A nanobody against a DUF1934 protein from Lactococcus

The surface our nanobody covers is built mostly from beta strands, with a few loops alongside. It belongs to a DUF1934 domain-containing protein from Lactococcus, and it mixes hydrophobic side chains with polar and charged ones.

Here is the target: MIIRNRIIIDGQEEFIRETFDGEVKKLGSKIALYYKNAEEEKVLIKFDEKELSMTRYAEKPVVMRFHKEMSTHTIYEGLGRLEIVTDGFHMDEGLNHVKLKYRLSQNDIPIGEYRMRIDWKRS

And here is the starting nanobody: QVKLEESGGGSVQTGGSLRLTCAASGRTSSLLNTGWFRQAPGKEREFVSGIYFFLSSTGYADSVKGRFTISRDNAKNTVDLQMNSLKPEDTAIYYCAASTRLRGLSRSTNYDYWGQGTQVTVSS

Modelled complex:
Amino acid sequence: MIIRNRIIIDGQEEFIRETFDGEVKKLGSKIALYYKNAEEEKVLIKFDEKELSMTRYAEKPVVMRFHKEMSTHTIYEGLGRLEIVTDGFHMDEGLNHVKLKYRLSQNDIPIGEYRMRIDWKRS
Amino acid sequence: QVKLEESGGGSVQTGGSLRLTCAASGRTSSLLNTGWFRQAPGKEREFVSGIYFFLSSTGYADSVKGRFTISRDNAKNTVDLQMNSLKPEDTAIYYCAASTRLRGLSRSTNYDYWGQGTQVTVSS
Repeated sequence: MIIRNRIIIDGQEEFIRETFDGEVKKLGSKIALYYKNAEEEKVLIKFDEKELSMTRYAEKPVVMRFHKEMSTHTIYEGLGRLEIVTDGFHMDEGLNHVKLKYRLSQNDIPIGEYRMRIDWKRS
Repeated sequence: QVKLEESGGGSVQTGGSLRLTCAASGRTSSLLNTGWFRQAPGKEREFVSGIYFFLSSTGYADSVKGRFTISRDNAKNTVDLQMNSLKPEDTAIYYCAASTRLRGLSRSTNYDYWGQGTQVTVSS
């Protein structure tokens, strides 16, 4: 399973590519991806054609929701409430990838722009 | 209000391994990024590796990919850099840096707090 992030903050661009051993399951109409991240936290990604959620099972779970048609938010220790606007959302189950384009802001102040692509192996 | 202290530096032969530790103290709950930088004599400080705490995502300079691994222990407030297959070109002073703002990993100007550095020397 490969996760690619393109991160643009203050006009500075970074590319991050990570590879994880993960599992893929179909849960009703959604696809679920399970893996451990670099901090050895269990991560659950669930998505369909409209939304994706990423849950990191740290000591206190951190949930990020991305929705094609509405703004979402997340609460993160040290930052507080972050608003998430998803500008692009594309799922291709046949090619085993999902792509997101989103923006983060805090108190209506833009933080950055993000593009995330997740590729998984067929079972 | 955040202090960083590096440890684990030293001398090794080519092909050897070292593990660096960055210990953070003070208001560590406000930290959002930690990075490792290095500076060889006569060169500018360069990015080695970093971690976004918010994203739990790790980045590496091309020159260290596959050889170095960054990891975080939130309970201990430490960030480690495991350095394997060391080369003479890896000889430098290694610095830990941290930020309380969501910033990019690779630019030293994005970091608010810096350690004093630890020497890594790789002999041929």

Every structure and binding outcome that follows is a computational prediction, not a measurement. Residues are numbered sequentially along each chain, without an antibody numbering scheme.

At the start, the binder's CDR2 loop sets Phe54 among target Met64, Tyr76, Leu82 and Leu104, while CDR3 hydrogen bonds to target Gln12 and Glu14. From CDR1, Leu32 rests on target Tyr76 and Leu79. Each step makes one swap in the best binder so far, which we call the parent sequence.

We begin in CDR3 with p.Gly104Ser, which ranks level with the parent sequence. Glycine only grazes target Glu14, whereas serine hydrogen bonds to it and leans on target Gln12. But binder Ser106 loses its side-chain bond to that same glutamate, so the swap may simply trade one bond for another. We keep glycine.

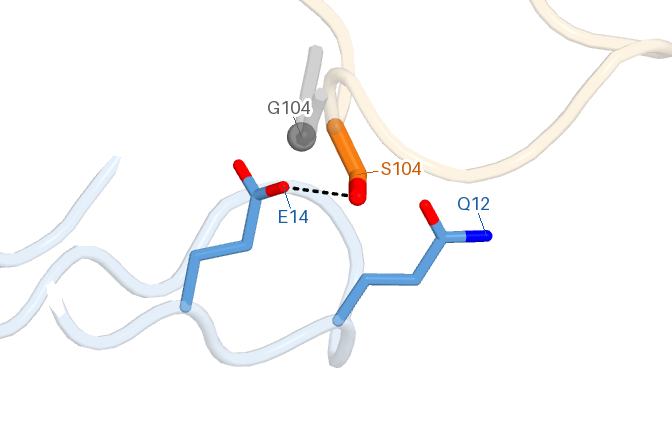
The p.Gly104Ser swap, with the old side chain in gray, the new one in orange, and target Gln12 and Glu14 in blue. The close-ups each come from a single predicted structure, whose polar contacts are dashed; the description keeps to bonds found in a majority of the models.

In CDR2, p.Ser56Val is predicted to be harmless, with no gain either. Serine hydrogen bonds to target Asn37 and Glu39. Valine cannot, but it lies against target Asn37, Ala38, Glu39 and Arg56. The added packing perhaps offsets the lost bonds, and the parent sequence stands.

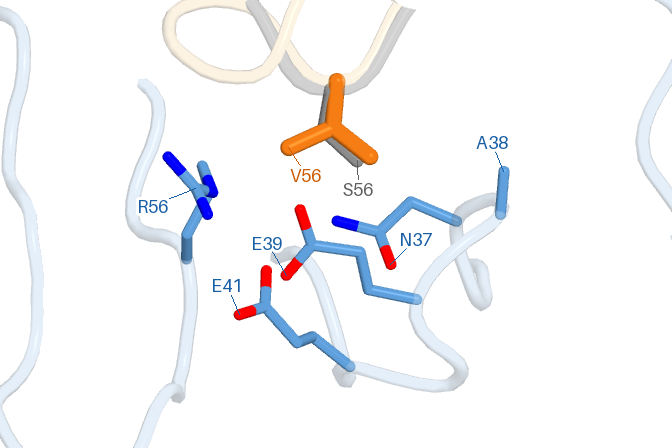
The p.Ser56Val swap beside target Asn37, Ala38, Glu39 and Arg56.

At the same position, p.Ser56Asp is neither favored nor disfavored. Aspartate keeps the hydrogen bond to target Asn37 and forms a salt bridge with target Arg56, but it also brings a negative charge close to target Glu39 and Glu41. Attraction and repulsion plausibly cancel, and the swap is set aside.

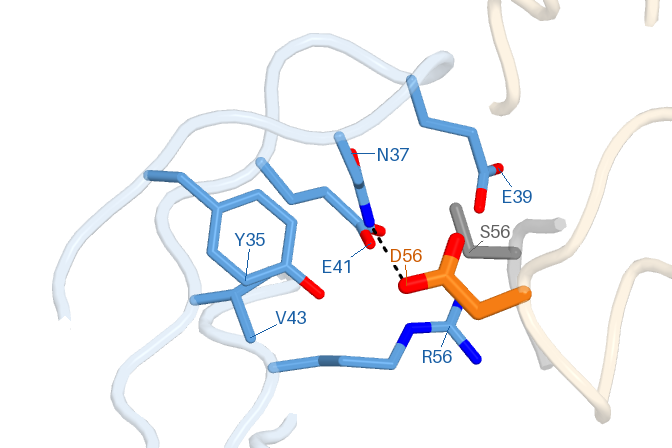
The p.Ser56Asp swap among target Asn37, Glu39, Glu41 and Arg56.

Back in CDR3, p.Arg103Tyr leaves the ranking about where it is. Arginine forms a salt bridge with target Asp10, and tyrosine merely rests against that residue. This suggests that the charge pair is worth little more than the contact replacing it. Arginine stays.

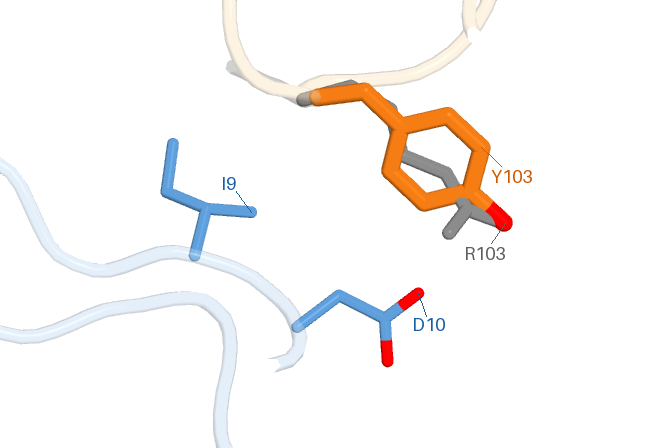
The p.Arg103Tyr swap near target Ile9 and Asp10.

The next step, p.Phe54Gln in CDR2, ranks lower and is dropped. Phenylalanine sits in the hydrophobic cluster of target Met64, Tyr76, Leu82 and Leu104, with its backbone bonded to target Arg56. The glutamine variant yields no reliable model of the complex, so we cannot describe its contacts. A polar amide is probably a poor substitute for a ring in such oily surroundings.

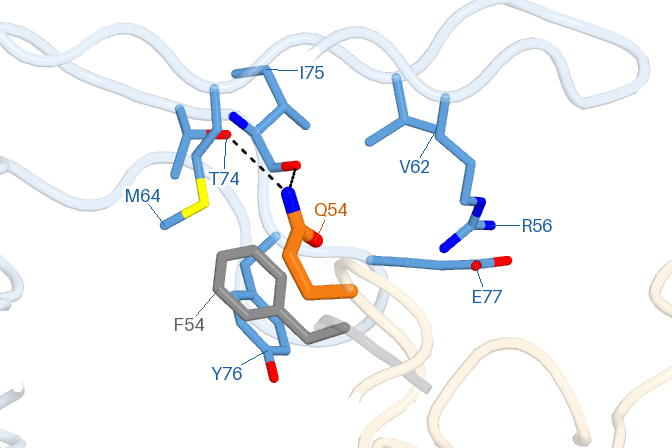
The p.Phe54Gln swap with target Arg56, Met64, Thr74 and Tyr76.

Now comes p.Ser56Gly, and the calculation favors it. Serine's hydrogen bonds to target Asn37 and Glu39 disappear, and glycine only skims the surface. Elsewhere, binder Tyr52 leaves target Ile16 to contact and hydrogen bond with target Tyr114, while binder Thr58 gains target Ala38 and loses its side-chain bond to target Glu18. Removing the side chain may let the loop settle more comfortably. Gly56 joins the parent sequence.

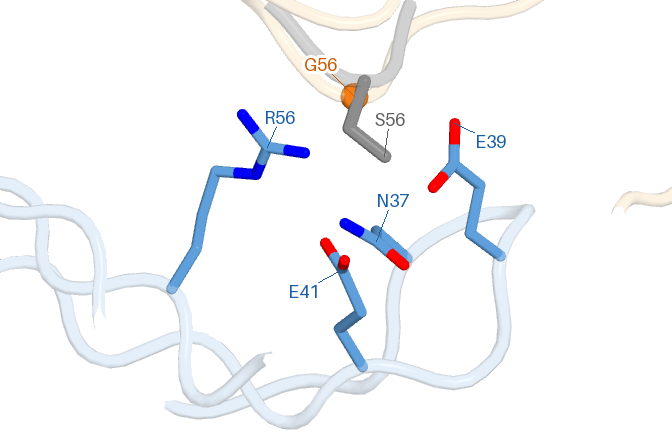
The p.Ser56Gly swap facing target Asn37, Glu39, Glu41 and Arg56.

From there, p.Gly56His ranks far lower. Where glycine takes up almost no room, histidine presses against target Glu39 and Arg56, and the binder shifts on the target. Binder Tyr52 loses target Tyr114, and the backbone of binder Phe53 loses its bond to target Arg56. The ring seems too bulky for this spot, so we retain glycine.

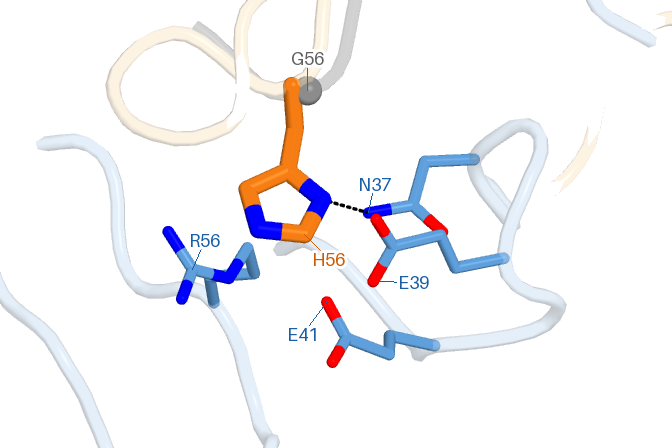
The p.Gly56His swap beside target Asn37, Glu39, Glu41 and Arg56.

In CDR3, p.Leu105Ile is predicted to be helpful. Both residues hydrogen bond to target Glu14 through the backbone, so the local contacts do not explain the gain. Farther away, binder Leu55 picks up contact with target Ile7, and binder Arg72 with target Glu39. Isoleucine branches close to the backbone and tends to favor an extended chain, which might steady this stretch. We carry Ile105 forward.

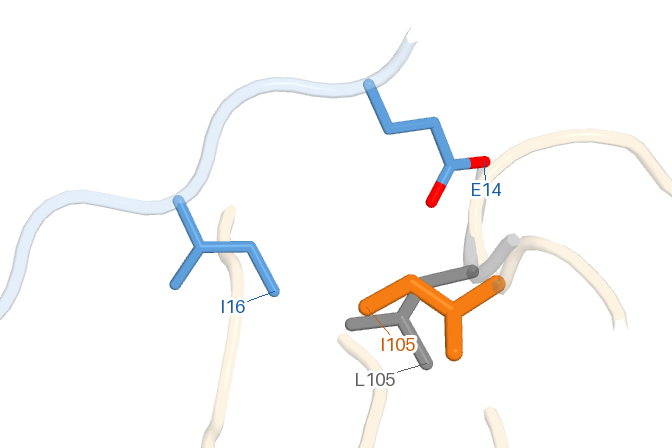
The p.Leu105Ile swap near target Glu14 and Ile16.

Returning to CDR2, we find p.Gly56Ile inferior by the score. Isoleucine makes fuller contact than glycine with target Asn37, Ala38, Glu39 and Arg56, yet binder Phe53 and Phe54 lose their backbone bonds to target Arg56. As with histidine, bulk appears to disturb the neighboring backbone. Glycine keeps its place.

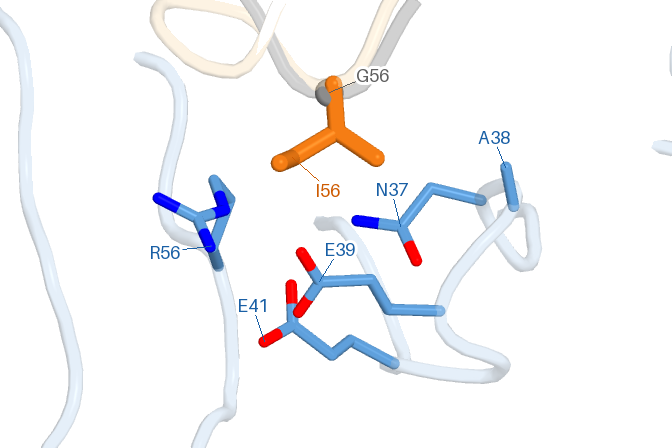
The p.Gly56Ile swap among target Asn37, Ala38, Glu39 and Arg56.

The CDR3 swap p.Arg103Trp is disfavored by the calculation. In the current parent sequence, arginine only brushes target Ile9 and Asp10, and tryptophan brushes Ile9 alone. Such faint contacts explain little. Since tyrosine is tolerated in the earlier background, the cost may lie in a larger ring with nothing to bury it. We leave this swap behind.

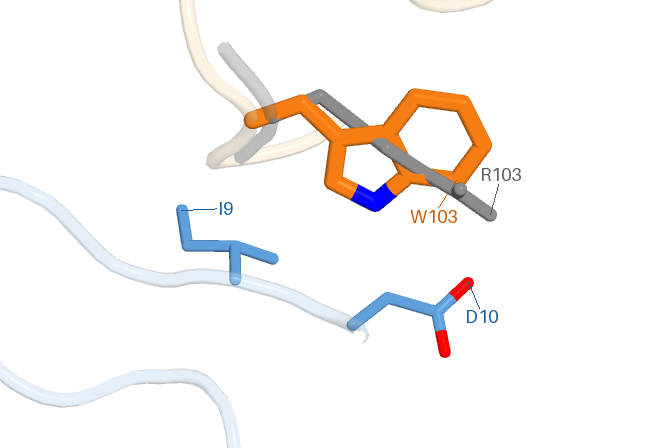
The p.Arg103Trp swap near target Ile9 and Asp10.

With p.Thr58Ala in CDR2, the design ranks about the same. Alanine gives up threonine's contact with target Ala38 but preserves the backbone hydrogen bond to target Glu18. That bond needs no particular side chain, which may account for the tolerance. The parent sequence is unchanged.

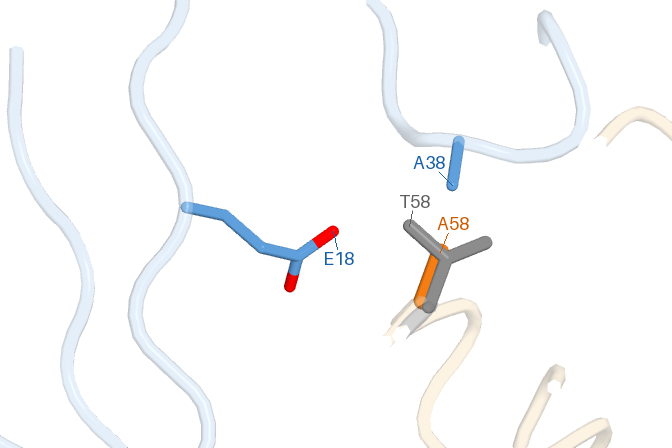
The p.Thr58Ala swap beside target Glu18 and Ala38.

Also in CDR2, p.Tyr52Phe is predicted to be harmful. Only a hydroxyl is removed, and both rings lie against target Ile7. Binder Phe54 loses contact with target Thr74, but that happens in the harmless previous step too, so the contacts offer no clear cause. The hydroxyl does bond to target Tyr114 in an earlier model, hinting at a polar role. We keep tyrosine.

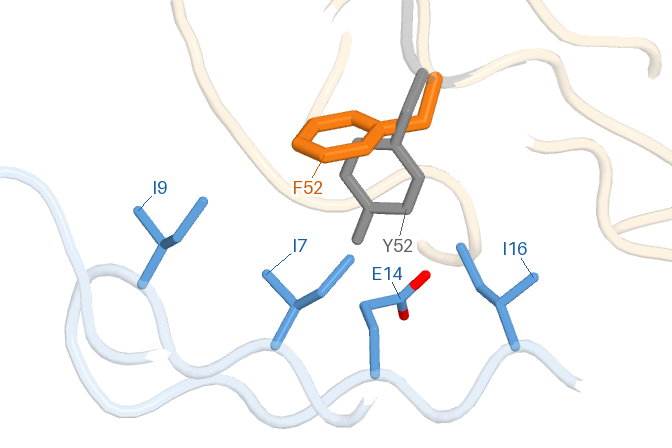
The p.Tyr52Phe swap with target Ile7, Ile9, Glu14 and Ile16.

Next is p.Leu102Arg in CDR3, which the calculation strongly disfavors. Leucine nestles against target Leu79 and Ile111. Arginine retains Ile111 and hydrogen bonds to target Gln106, but loses Leu79. Binder Leu32 also parts from target Tyr76, and binder Phe53 loses its backbone bond to target Arg56. A charge on this hydrophobic patch likely costs much more than the new bond repays, and leucine remains.

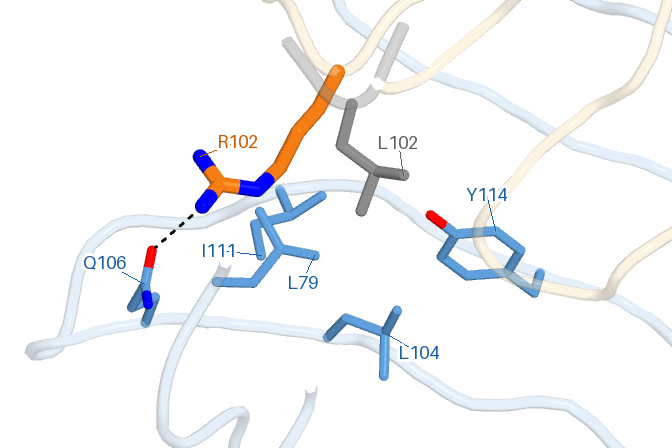
The p.Leu102Arg swap among target Leu79, Gln106 and Ile111.

Over in CDR1, p.Leu32His is on a par with the parent sequence by the score. Histidine covers target Tyr76 and Leu79, as leucine does, and also reaches target Gly78. This site apparently accepts a more polar residue that preserves the packing. With no advantage, the swap is not adopted.

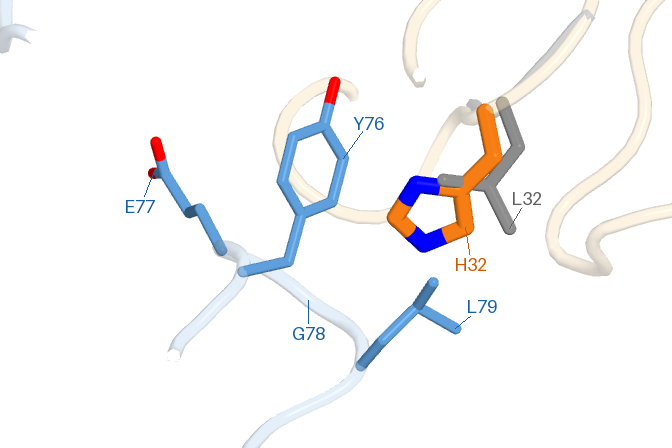
The p.Leu32His swap along target Tyr76, Gly78 and Leu79.

We revisit CDR3 with p.Gly104Arg, which is far inferior by the score. Glycine hardly meets target Ile9 and Glu14, while arginine stretches along target Gln12, Glu13 and Glu14 and hydrogen bonds to Gln12. These added contacts do not account for the drop. Confining a long, charged side chain and stripping away its water may be expensive here. The swap is discarded.

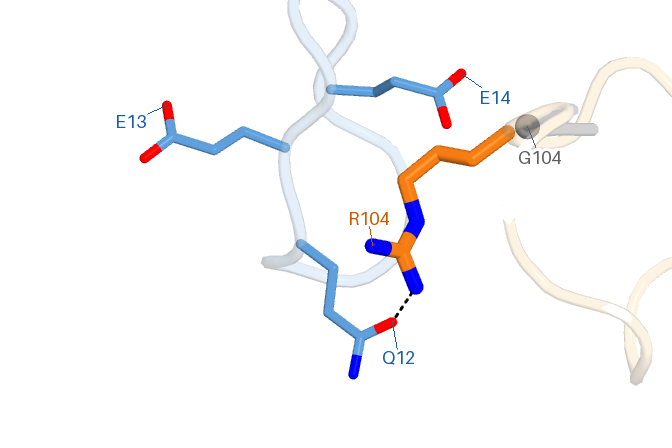
The p.Gly104Arg swap beside target Gln12, Glu13 and Glu14.

In CDR2, p.Tyr52Trp ranks lower. Tyrosine contacts target Ile7, and tryptophan spreads further, onto target Asn5, Ile16 and Tyr114. Meanwhile binder Leu55 loses its hold on target Ile7, so the larger ring may crowd its neighbor. Like phenylalanine, it also lacks the hydroxyl. Tyrosine stays.

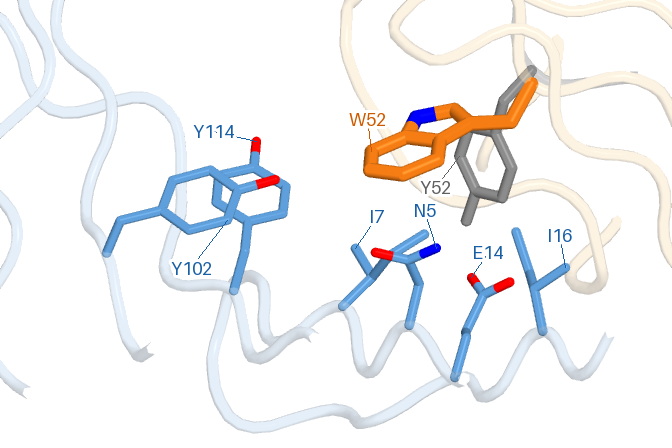
The p.Tyr52Trp swap among target Asn5, Ile7, Ile16 and Tyr114.

Nearby, p.Phe54Tyr is disfavored by the calculation. Tyrosine hydrogen bonds to target Tyr114 and still touches target Tyr76 and Leu104. However, it forfeits phenylalanine's contacts with target Met64, Thr74 and Leu82, along with the backbone bond to target Arg56. Together with the glutamine result, this suggests that the cluster prefers a wholly nonpolar side chain. We hold on to phenylalanine.

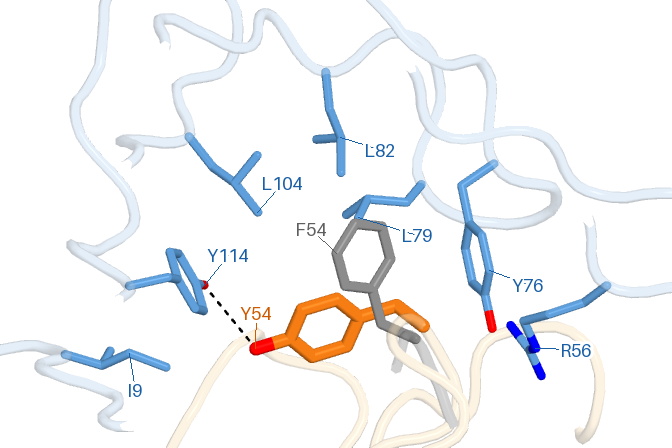
The p.Phe54Tyr swap with target Arg56, Tyr76, Leu82, Leu104 and Tyr114.

In CDR3 again, p.Gly104Val ranks higher. Valine fits against target Gln12 and Glu14, where glycine offers almost nothing. Binder Tyr52 also gains contact with target Glu14, binder Leu55 meets target Tyr114, and binder Thr58 recovers its side-chain bond to target Glu18. Given that serine makes little difference and arginine ranks far lower, a compact nonpolar group seems to suit this space. Val104 enters the parent sequence.

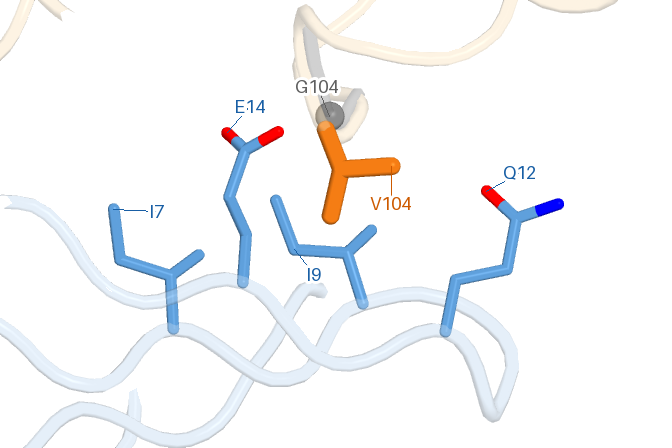
The p.Gly104Val swap near target Ile7, Ile9, Gln12 and Glu14.

The best design overall combines p.Ser56Gly, p.Leu105Ile and p.Gly104Val. It ranks far higher than the starting nanobody, and its interface is predicted with confidence.

Here is its sequence: QVKLEESGGGSVQTGGSLRLTCAASGRTSSLLNTGWFRQAPGKEREFVSGIYFFLGSTGYADSVKGRFTISRDNAKNTVDLQMNSLKPEDTAIYYCAASTRLRVISRSTNYDYWGQGTQVTVSS

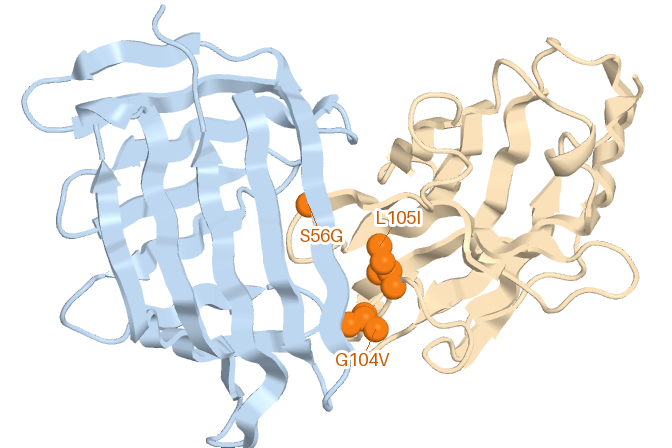
The whole final complex, with the target in pale blue, the binder in pale orange, and the side chains that differ from the start as orange spheres.

So what does this target want from a binder? The predictions favor a hydrophobic center, with binder Phe54 in the cluster around target Met64, Tyr76, Leu82 and Leu104, and binder Leu102 on target Leu79 and Ile111. Beside target Ile7, they prefer tyrosine at binder position 52 to either phenylalanine or tryptophan.

Around that center, the modelled interface rests on hydrogen bonds from the binder's backbone: Phe53 and Phe54 to target Arg56, Thr58 to target Glu18, and Ile105 and Ser106 to target Glu14. In these stretches the predictions favor glycine at binder position 56, valine at 104 and isoleucine at 105. Binder positions 32 and 58 look more forgiving, though each is tested with only one swap.

What the predictions advise against in the binder is added polarity at position 54, arginine at 102 or 104, bulk at 56, and tryptophan at 103. On this surface, they favor side chains that fit without disturbing their neighbors, and an extra contact or hydrogen bond does not by itself make a design rank higher.